Client: The site I'm interested in features a loop tryptophan, flanked by a histidine and an aspartate. It belongs to an XRE family transcriptional regulator from Cyanophyceae, possibly a single domain.

The target is: MELDEFLRHWDVSREELAFICDCSLTTVNHWFSQGVDQRIPSEKHKQRLALAHHIWTAIQTEPEYLQKLRDVYYQKRRRNPAK

My starting antibody Fv is: VH: QVQLQQSDAELVKPGASVKISCKASGYGFTLRRMHWVKQKPEQGLEWIGYIRPRKGTAKYNEKFKGKATLTADKSSSTAYMQLNSLTSEDSAVYFCKMHPGEYWGQGTTLTVSS VL: DIVMTQSQKFMSTSLGNRVSVTCKASQNVRNFLAWFQQKPGQSPKTLIYSATTRKSGVPDRFTGSGSGTDFTLTINNVQSEDLAEYFCQQSYDFRETFGGGTKLEIK

This is the structural model for those sequences.
């Protein structure tokens, strides 16, 4: 599944993409870079995006790793409101 | 399973406003988009807009800009649509629909009558 | 906006027959197409998403096919409970658009 296709379905952060794709945040950031520094997700990354899409569309309970990422996000917001 | 529970049918007078709710159960409220759809028996299905609950940002069909206002409350997993300056043309069934997965609410009938 | 066209507004068939409902997009929507069934006084029920994937609990006799601009919902072995209106919907663009619907009647 292409990155743009995945993002048409799911509202995820770059940290969540890194977790889904089993890669560094630096790698994910290169996917959104402009110009010559832009990198494209590998076939392995695209396979992980497709798997996440299929599972998340079918399952009833939020995966534990997304709960943990969401909890970190909300804690960050509470400590630094208006940022 | 994701379930969408909408607020009850409304009977209102012209010129009033109404706020329809859509409560999501199951996962993915902040990962998904909540769409709103209008249905009149002879006019088919008409897309109103969507809300991104994570950021609270909405996008609208041009036809419904100024008519509809979409909001969301992440803590209650509830999306809202406010319809303003109601006329008889606003009488319809309104659905929330969550994408991806294409989960539909049960619908909320709005009747605008003198 | 992406226009979704269902050229047949009414279809009539008999129990046990096969029927095909068609949907055409005004531009390439890849596989971002859903089919749903709506009975009078009820909310829509999703049958197919991603053009070909049956939603959980939908009978095998419902099959989605096509990609790009031309899509088909096939109902095999039509049952009496299949009396409904059938809609296609694209989600390729954020401005979701719907086909005009096809009403299936059973003789």
């Amino acid at each position: 599944m292409e990155l743009d296709e995945f993002l048409r379905h799911w509202d995820v952060s770059r940290e969540e993409l890194a977790f889904i794709c089993d890669c560094s945040l630096t790698t994910v950031n290169h996917w959104f870079s402009q110009g010559v520094d832009q990198r494209i997700p590998s076939e392995k990354h695209k396979q992980r995006l497709a798997l996440a899409h299929h599972i998340w569309t079918a399952i009833q309970t939020e995966p534990e790793y997304l709960q943990k990422l969401r909890d970190v996000y909300y804690q960050k917001r509470r400590r630094n409101p208006a940022k | 399973q994701v379930q969408l529970q909408q607020s009850d049918a409304e009977l209102v007078k012209p010129g009033a406003s109404v706020k329809i709710s859509c409560k999501a159960s199951g996962y993915g409220f902040t990962l998904r988009r909540m769409h709103w759809v209008k249905q009149k028996p002879e006019q088919g299905l008409e897309w109103i807009g969507y809300i991104r609950p994570r950021k609270g940002t909405a996008k609208y069909n041009e036809k419904f800009k100024g008519k509809a206002t979409l909001t969301a409350d992440k803590s209650s997993s509830t999306a809202y649509m406010q319809l303003n300056s109601l006329t008889s043309e606003d009488s319809a069934v309104y659905f929330c629909k969550m994408h991806p997965g294409e989960y539909w609410g049960q619908g909320t009938t709005l009747t605008v009558s003198s | 906006d992406i226009v979704m066209t269902q050229s047949q507004k009414f279809m009539s068939t008999s129990l046990g027959n096969r029927v095909s409902v068609t949907c055409k997009a005004s531009q390439n929507v890849r596989n971002f197409l859903a089919w749903f069934q709506q009975k009078p006084g009820q909310s829509p029920k999703t049958l197919i998403y991603s053009a070909t994937t049956r939603k959980s609990g939908v009978p095998d006799r419902f099959t989605g096919s096509g990609s790009g601009t031309d899509f088909t919902l096939t109902i095999n072995n039509v049952q009496s409970e299949d009396l409904a209106e059938y809609f296609c919907q694209q989600s390729y663009d954020f401005r979701e658009t719907f086909g005009g619907g096809t009403k299936l009647e059973i003789k």

Consultant: Every structure and outcome here is computed, with no experimental check. Binder residues carry HC or LC for heavy or light chain, numbered sequentially along each. Unlabelled residues, like that tryptophan, W10, are the target's.

Client: Take L to Y at HC position 31 with K to Y at HC position 55. The CDR-H1 leucine rests on W10 and forms a backbone hydrogen bond with D11; the CDR-H2 lysine has no steady contact. Is the predicted association less stable?

Consultant: No, it is predicted to be more stable, and this becomes the working design. HC Y31 keeps the backbone bond, meets V12 and L66, and hydrogen-bonds to E16. HC Y55 lies against D11. Either replacement could be responsible.

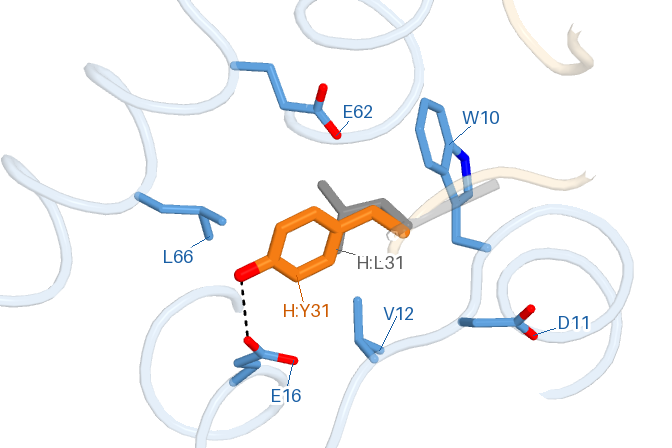
L to Y at HC position 31 near W10, D11 and E16, with the old side chain gray, the new orange and target residues blue. Throughout, dashed lines are the polar contacts of just the one model drawn; the text follows the consensus of the predictions, so the two can differ.

Client: HC R54 in CDR-H2 salt-bridges E16, bonds to D11's backbone and touches V12. Does R to N at HC position 54 compromise recognition?

Consultant: Yes, predicted recognition is severely compromised. The mutant cannot be placed reliably, so its contacts are unknown. Asparagine probably lacks the reach and charge this acidic patch needs.

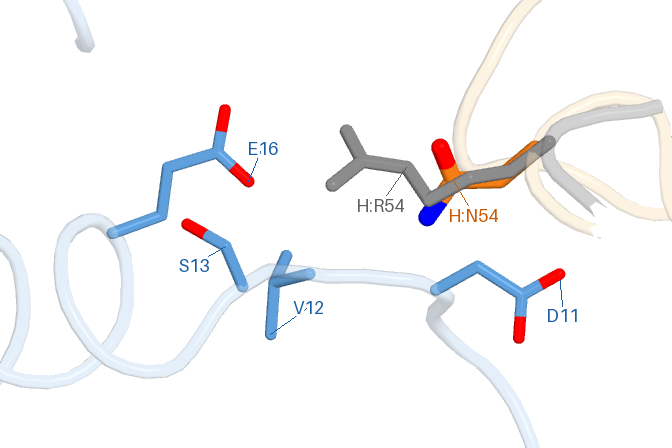
R to N at HC position 54, overlaid on the earlier pose beside D11 and E16.

Client: Explain what Y back to L at HC position 31 does, given the tyrosine's contacts with V12, E16 and L66.

Consultant: It impairs predicted binding. Leucine keeps the backbone bond but settles against W10 and W56. Since HC Y55 stays, this isolates the tyrosine's value, probably its reach to E16 and L66.

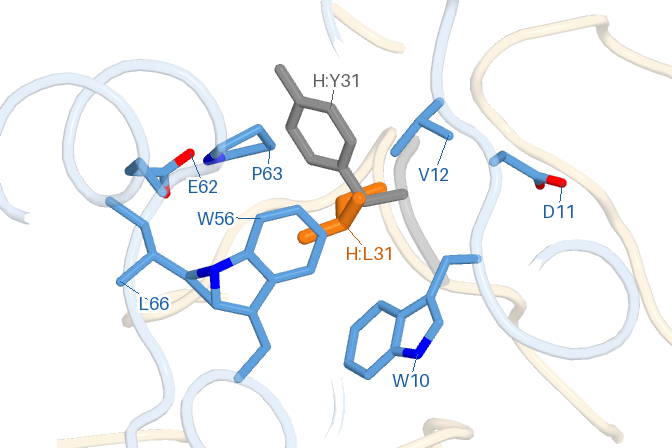
Y to L at HC position 31, with W10, W56 and L66.

Client: I'm considering ordering Y to I at HC position 31, replacing that same tyrosine. Better or worse than the working design?

Consultant: Worse; predicted binding drops. Isoleucine touches W10, D11, V12 and W56 but misses E16 and L66. Hydrophobic contact alone apparently cannot substitute for a long ring with a hydroxyl.

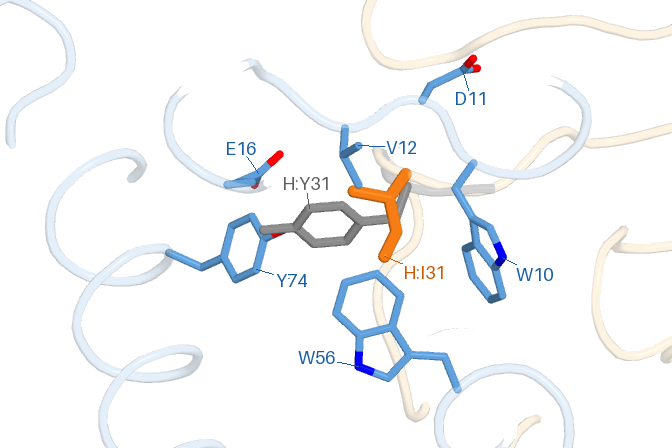
Y to I at HC position 31 near W10, V12 and E16, with the old binder overlaid on the new pose.

Client: HC Y27 in CDR-H1 now only grazes E62. Does Y to W at HC position 27 destabilize the complex?

Consultant: No, predicted stability rises, and the working design takes this replacement. Tryptophan spreads over W56 and the loop from I59 to P63, bonding to I59's backbone. Its larger ring probably covers surface that tyrosine leaves open.

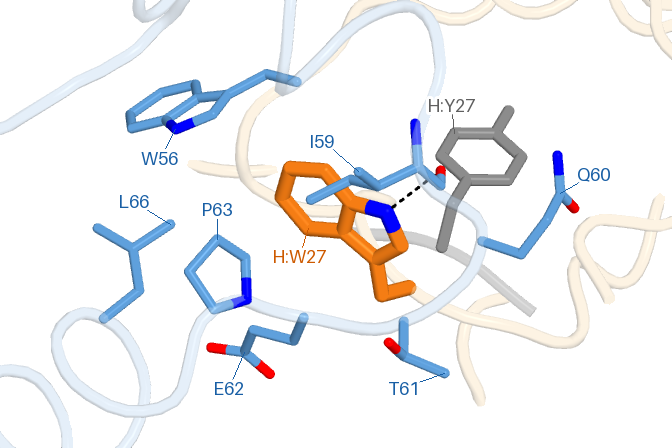
Y to W at HC position 27, beside W56 and I59 through P63.

Client: HC Y55 touches D11, and LC R30 in CDR-L1 salt-bridges E5. Does Y to D at HC position 55 with R to M at LC position 30 compromise recognition?

Consultant: No, predicted recognition is essentially unaffected, so the working design stays. Aspartate finds no lasting partner, while methionine still touches E5. Neither original contact seems essential, though the effects could offset each other.

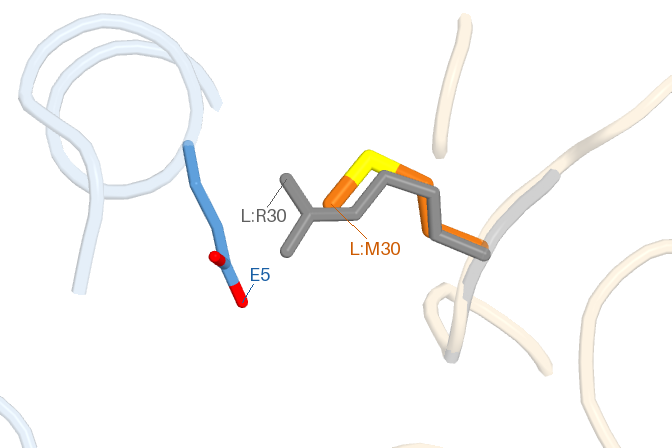
R to M at LC position 30 beside E5, with the old binder overlaid on the new pose.

Client: HC Y103 in CDR-H3 hydrogen-bonds to Q60. What does Y to N at HC position 103 do?

Consultant: It leaves predicted binding about unchanged. Asparagine makes no steady contact, suggesting that the Q60 bond contributes little.

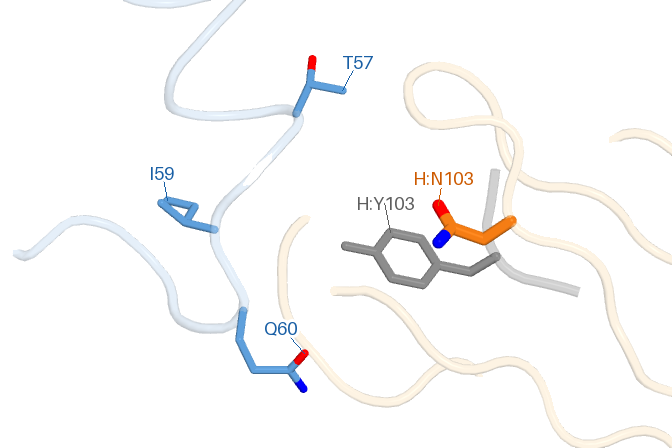
Y to N at HC position 103, near T57 and Q60.

Client: In the working design, HC Y31 bonds to both E16 and R70 and touches L66. Would Y to E at HC position 31 be a better or worse order?

Consultant: Worse; modelled binding falls. Glutamate keeps the backbone bond and touches W10, but loses those tyrosine contacts. It also brings negative charge near E16, which probably repels it.

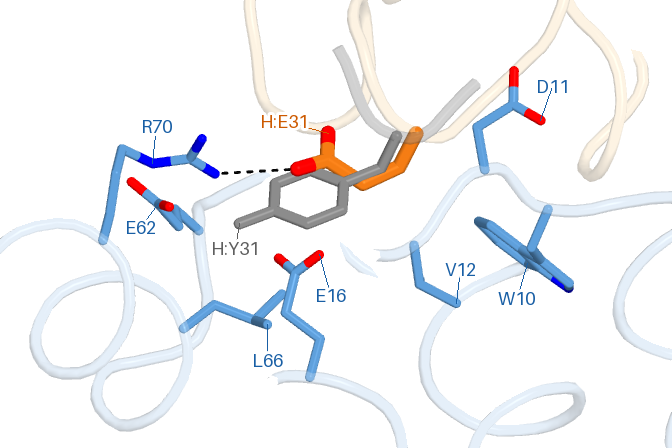
Y to E at HC position 31, with W10, E16 and R70.

Client: LC Y92 in CDR-L3 only brushes E5, R8 and H9. Does Y to D at LC position 92 make association less stable?

Consultant: No, predicted stability is about the same. The new residue bonds to R8 through its own backbone, which needs no particular side chain.

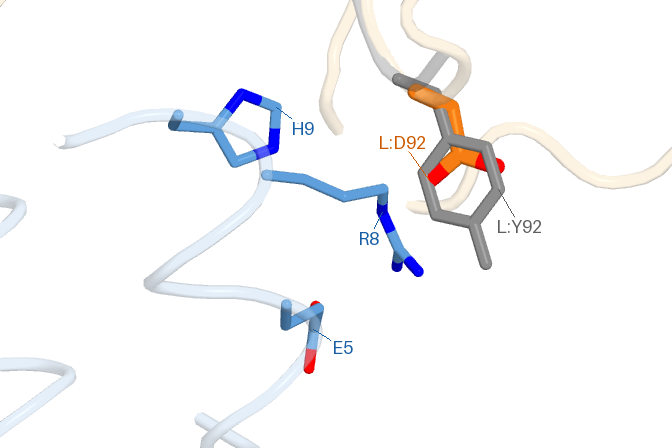
Y to D at LC position 92, near E5, R8 and H9.

Client: HC R52 in CDR-H2 salt-bridges D11, and HC G101 in CDR-H3 hardly reaches T57. Does R to L at HC position 52 with G to E at HC position 101 harm recognition?

Consultant: No, modelled recognition holds level. Leucine still touches D11, and glutamate rests on T57. The salt bridge may be dispensable, or the added contact may mask its loss.

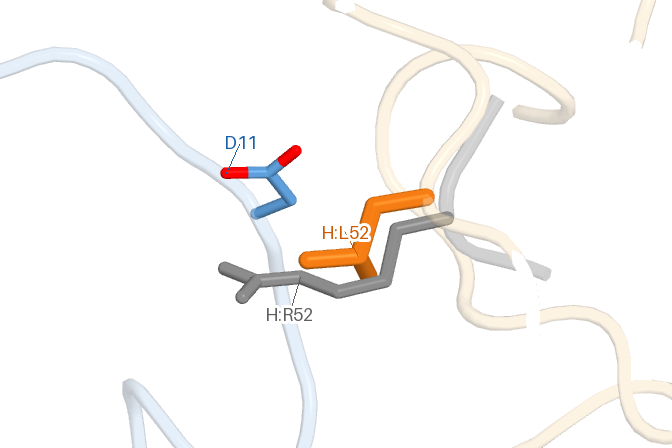
R to L at HC position 52, beside D11.

Client: Explain Y to F at HC position 103 with R to Y at LC position 30. The old residues bond to Q60 and E5, respectively.

Consultant: The pair impairs predicted binding. Phenylalanine only skims T57 and Q60, and tyrosine has no steady partner. Earlier mutants lose those same bonds harmlessly, so the contacts don't explain this drop.

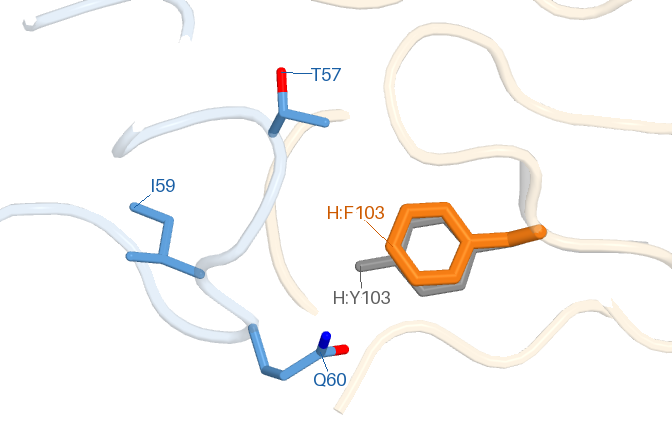
Y to F at HC position 103, near T57 and Q60.

Client: What about ordering R to L at LC position 30 alone, replacing the arginine paired with E5? Better or worse?

Consultant: Neither; predicted binding is about the same. Leucine scarcely touches E5, so that salt bridge appears optional.

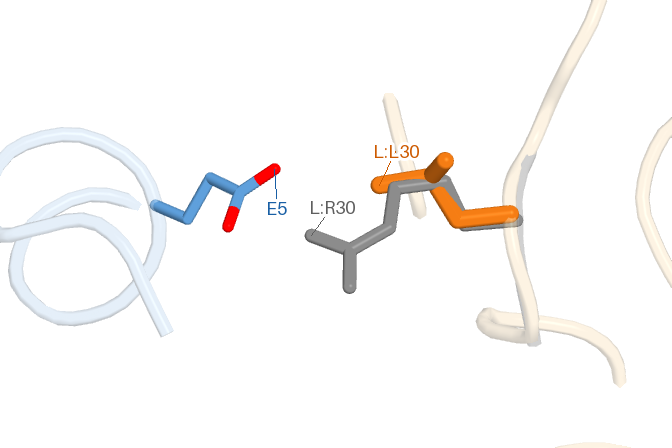
R to L at LC position 30, beside E5.

Client: HC G101 still makes only glancing contact with T57. Does G to Q at HC position 101 weaken association?

Consultant: No, association is predicted to strengthen, and this mutant becomes the working design. Glutamine lies against helical T57 and hydrogen-bonds to its backbone. That bond may be the difference: an amide can donate one, whereas the earlier glutamate's carboxylate cannot.

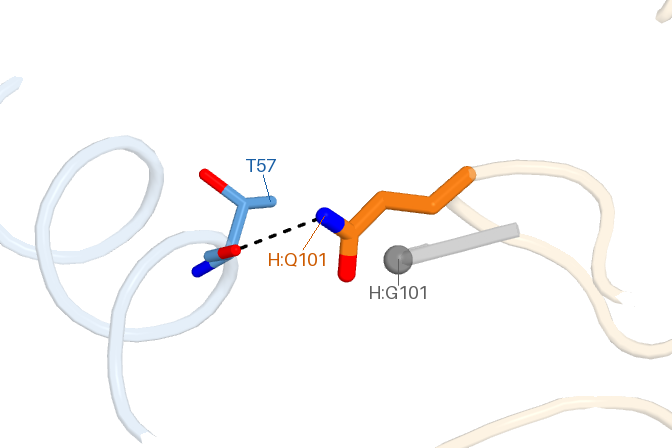
G to Q at HC position 101, beside T57.

Client: HC R33 in CDR-H1 bonds to the L7 and R8 backbones, and both it and HC R52 salt-bridge D11. Does R to W at HC position 33 with R to H at HC position 52 compromise recognition?

Consultant: Yes, predicted recognition suffers. Tryptophan lies along R8 through D11 and histidine hydrogen-bonds to D11, but both salt bridges and the backbone bonds disappear. Those losses probably matter, though neither replacement can be blamed alone.

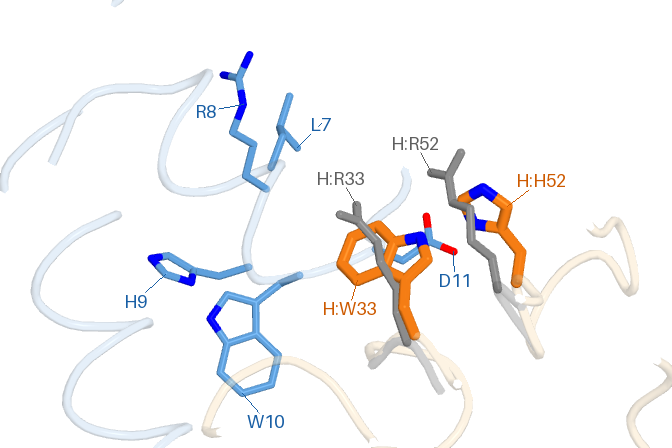
R to W at HC position 33 and R to H at HC position 52, beside L7 through D11.

Client: HC W27 now contacts W10, W56, L66 and I59 through P63. Explain what W to Q at HC position 27 does.

Consultant: It greatly impairs predicted binding. Glutamine just grazes E62 and Q67, and HC Y31 loses L66 and R70. The broad ring probably anchors its neighbour too.

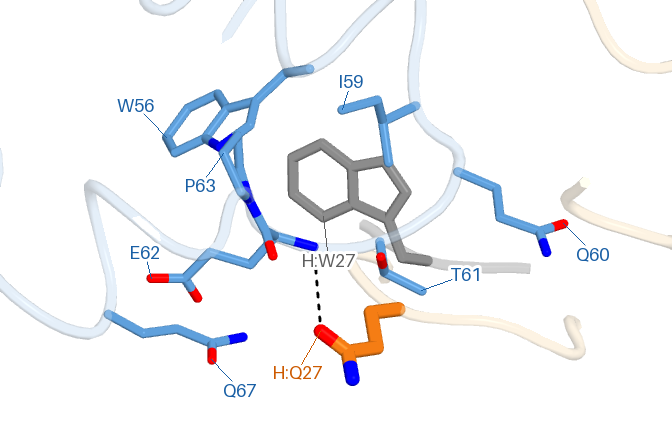
W to Q at HC position 27, with W56, I59 through P63, and Q67.

Client: Which design is best overall?

Consultant: The working design with HC W27, HC Y31, HC Y55 and HC Q101. Its modelled interface is confident, and it is predicted to bind far better than the start.

Its sequence is: VH: QVQLQQSDAELVKPGASVKISCKASGWGFTYRRMHWVKQKPEQGLEWIGYIRPRYGTAKYNEKFKGKATLTADKSSSTAYMQLNSLTSEDSAVYFCKMHPQEYWGQGTTLTVSS VL: DIVMTQSQKFMSTSLGNRVSVTCKASQNVRNFLAWFQQKPGQSPKTLIYSATTRKSGVPDRFTGSGSGTDFTLTINNVQSEDLAEYFCQQSYDFRETFGGGTKLEIK

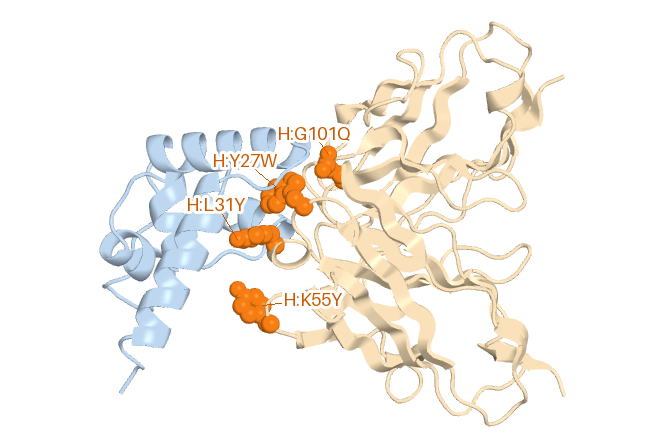
The final complex, with the target pale blue, the binder pale orange and changed side chains as orange spheres.

Client: So what does this target want?

Consultant: The predictions favor a broad aromatic ring at HC position 27, covering W56 and the following loop, and tyrosine at HC position 31, reaching E16, L66 and R70. They favor arginine at HC position 54 for the acidic D11 and E16 patch, probably arginine at HC position 33 too, and an amide at HC position 101 for T57's backbone. LC positions 30 and 92 and HC position 103 look more tolerant, though aromatic replacements at LC 30 and HC 103 fare worse together. They argue against glutamine at HC 27, aliphatic or acidic residues at HC 31, a short neutral residue at HC 54, and removing the arginines at HC 33 and HC 52 together.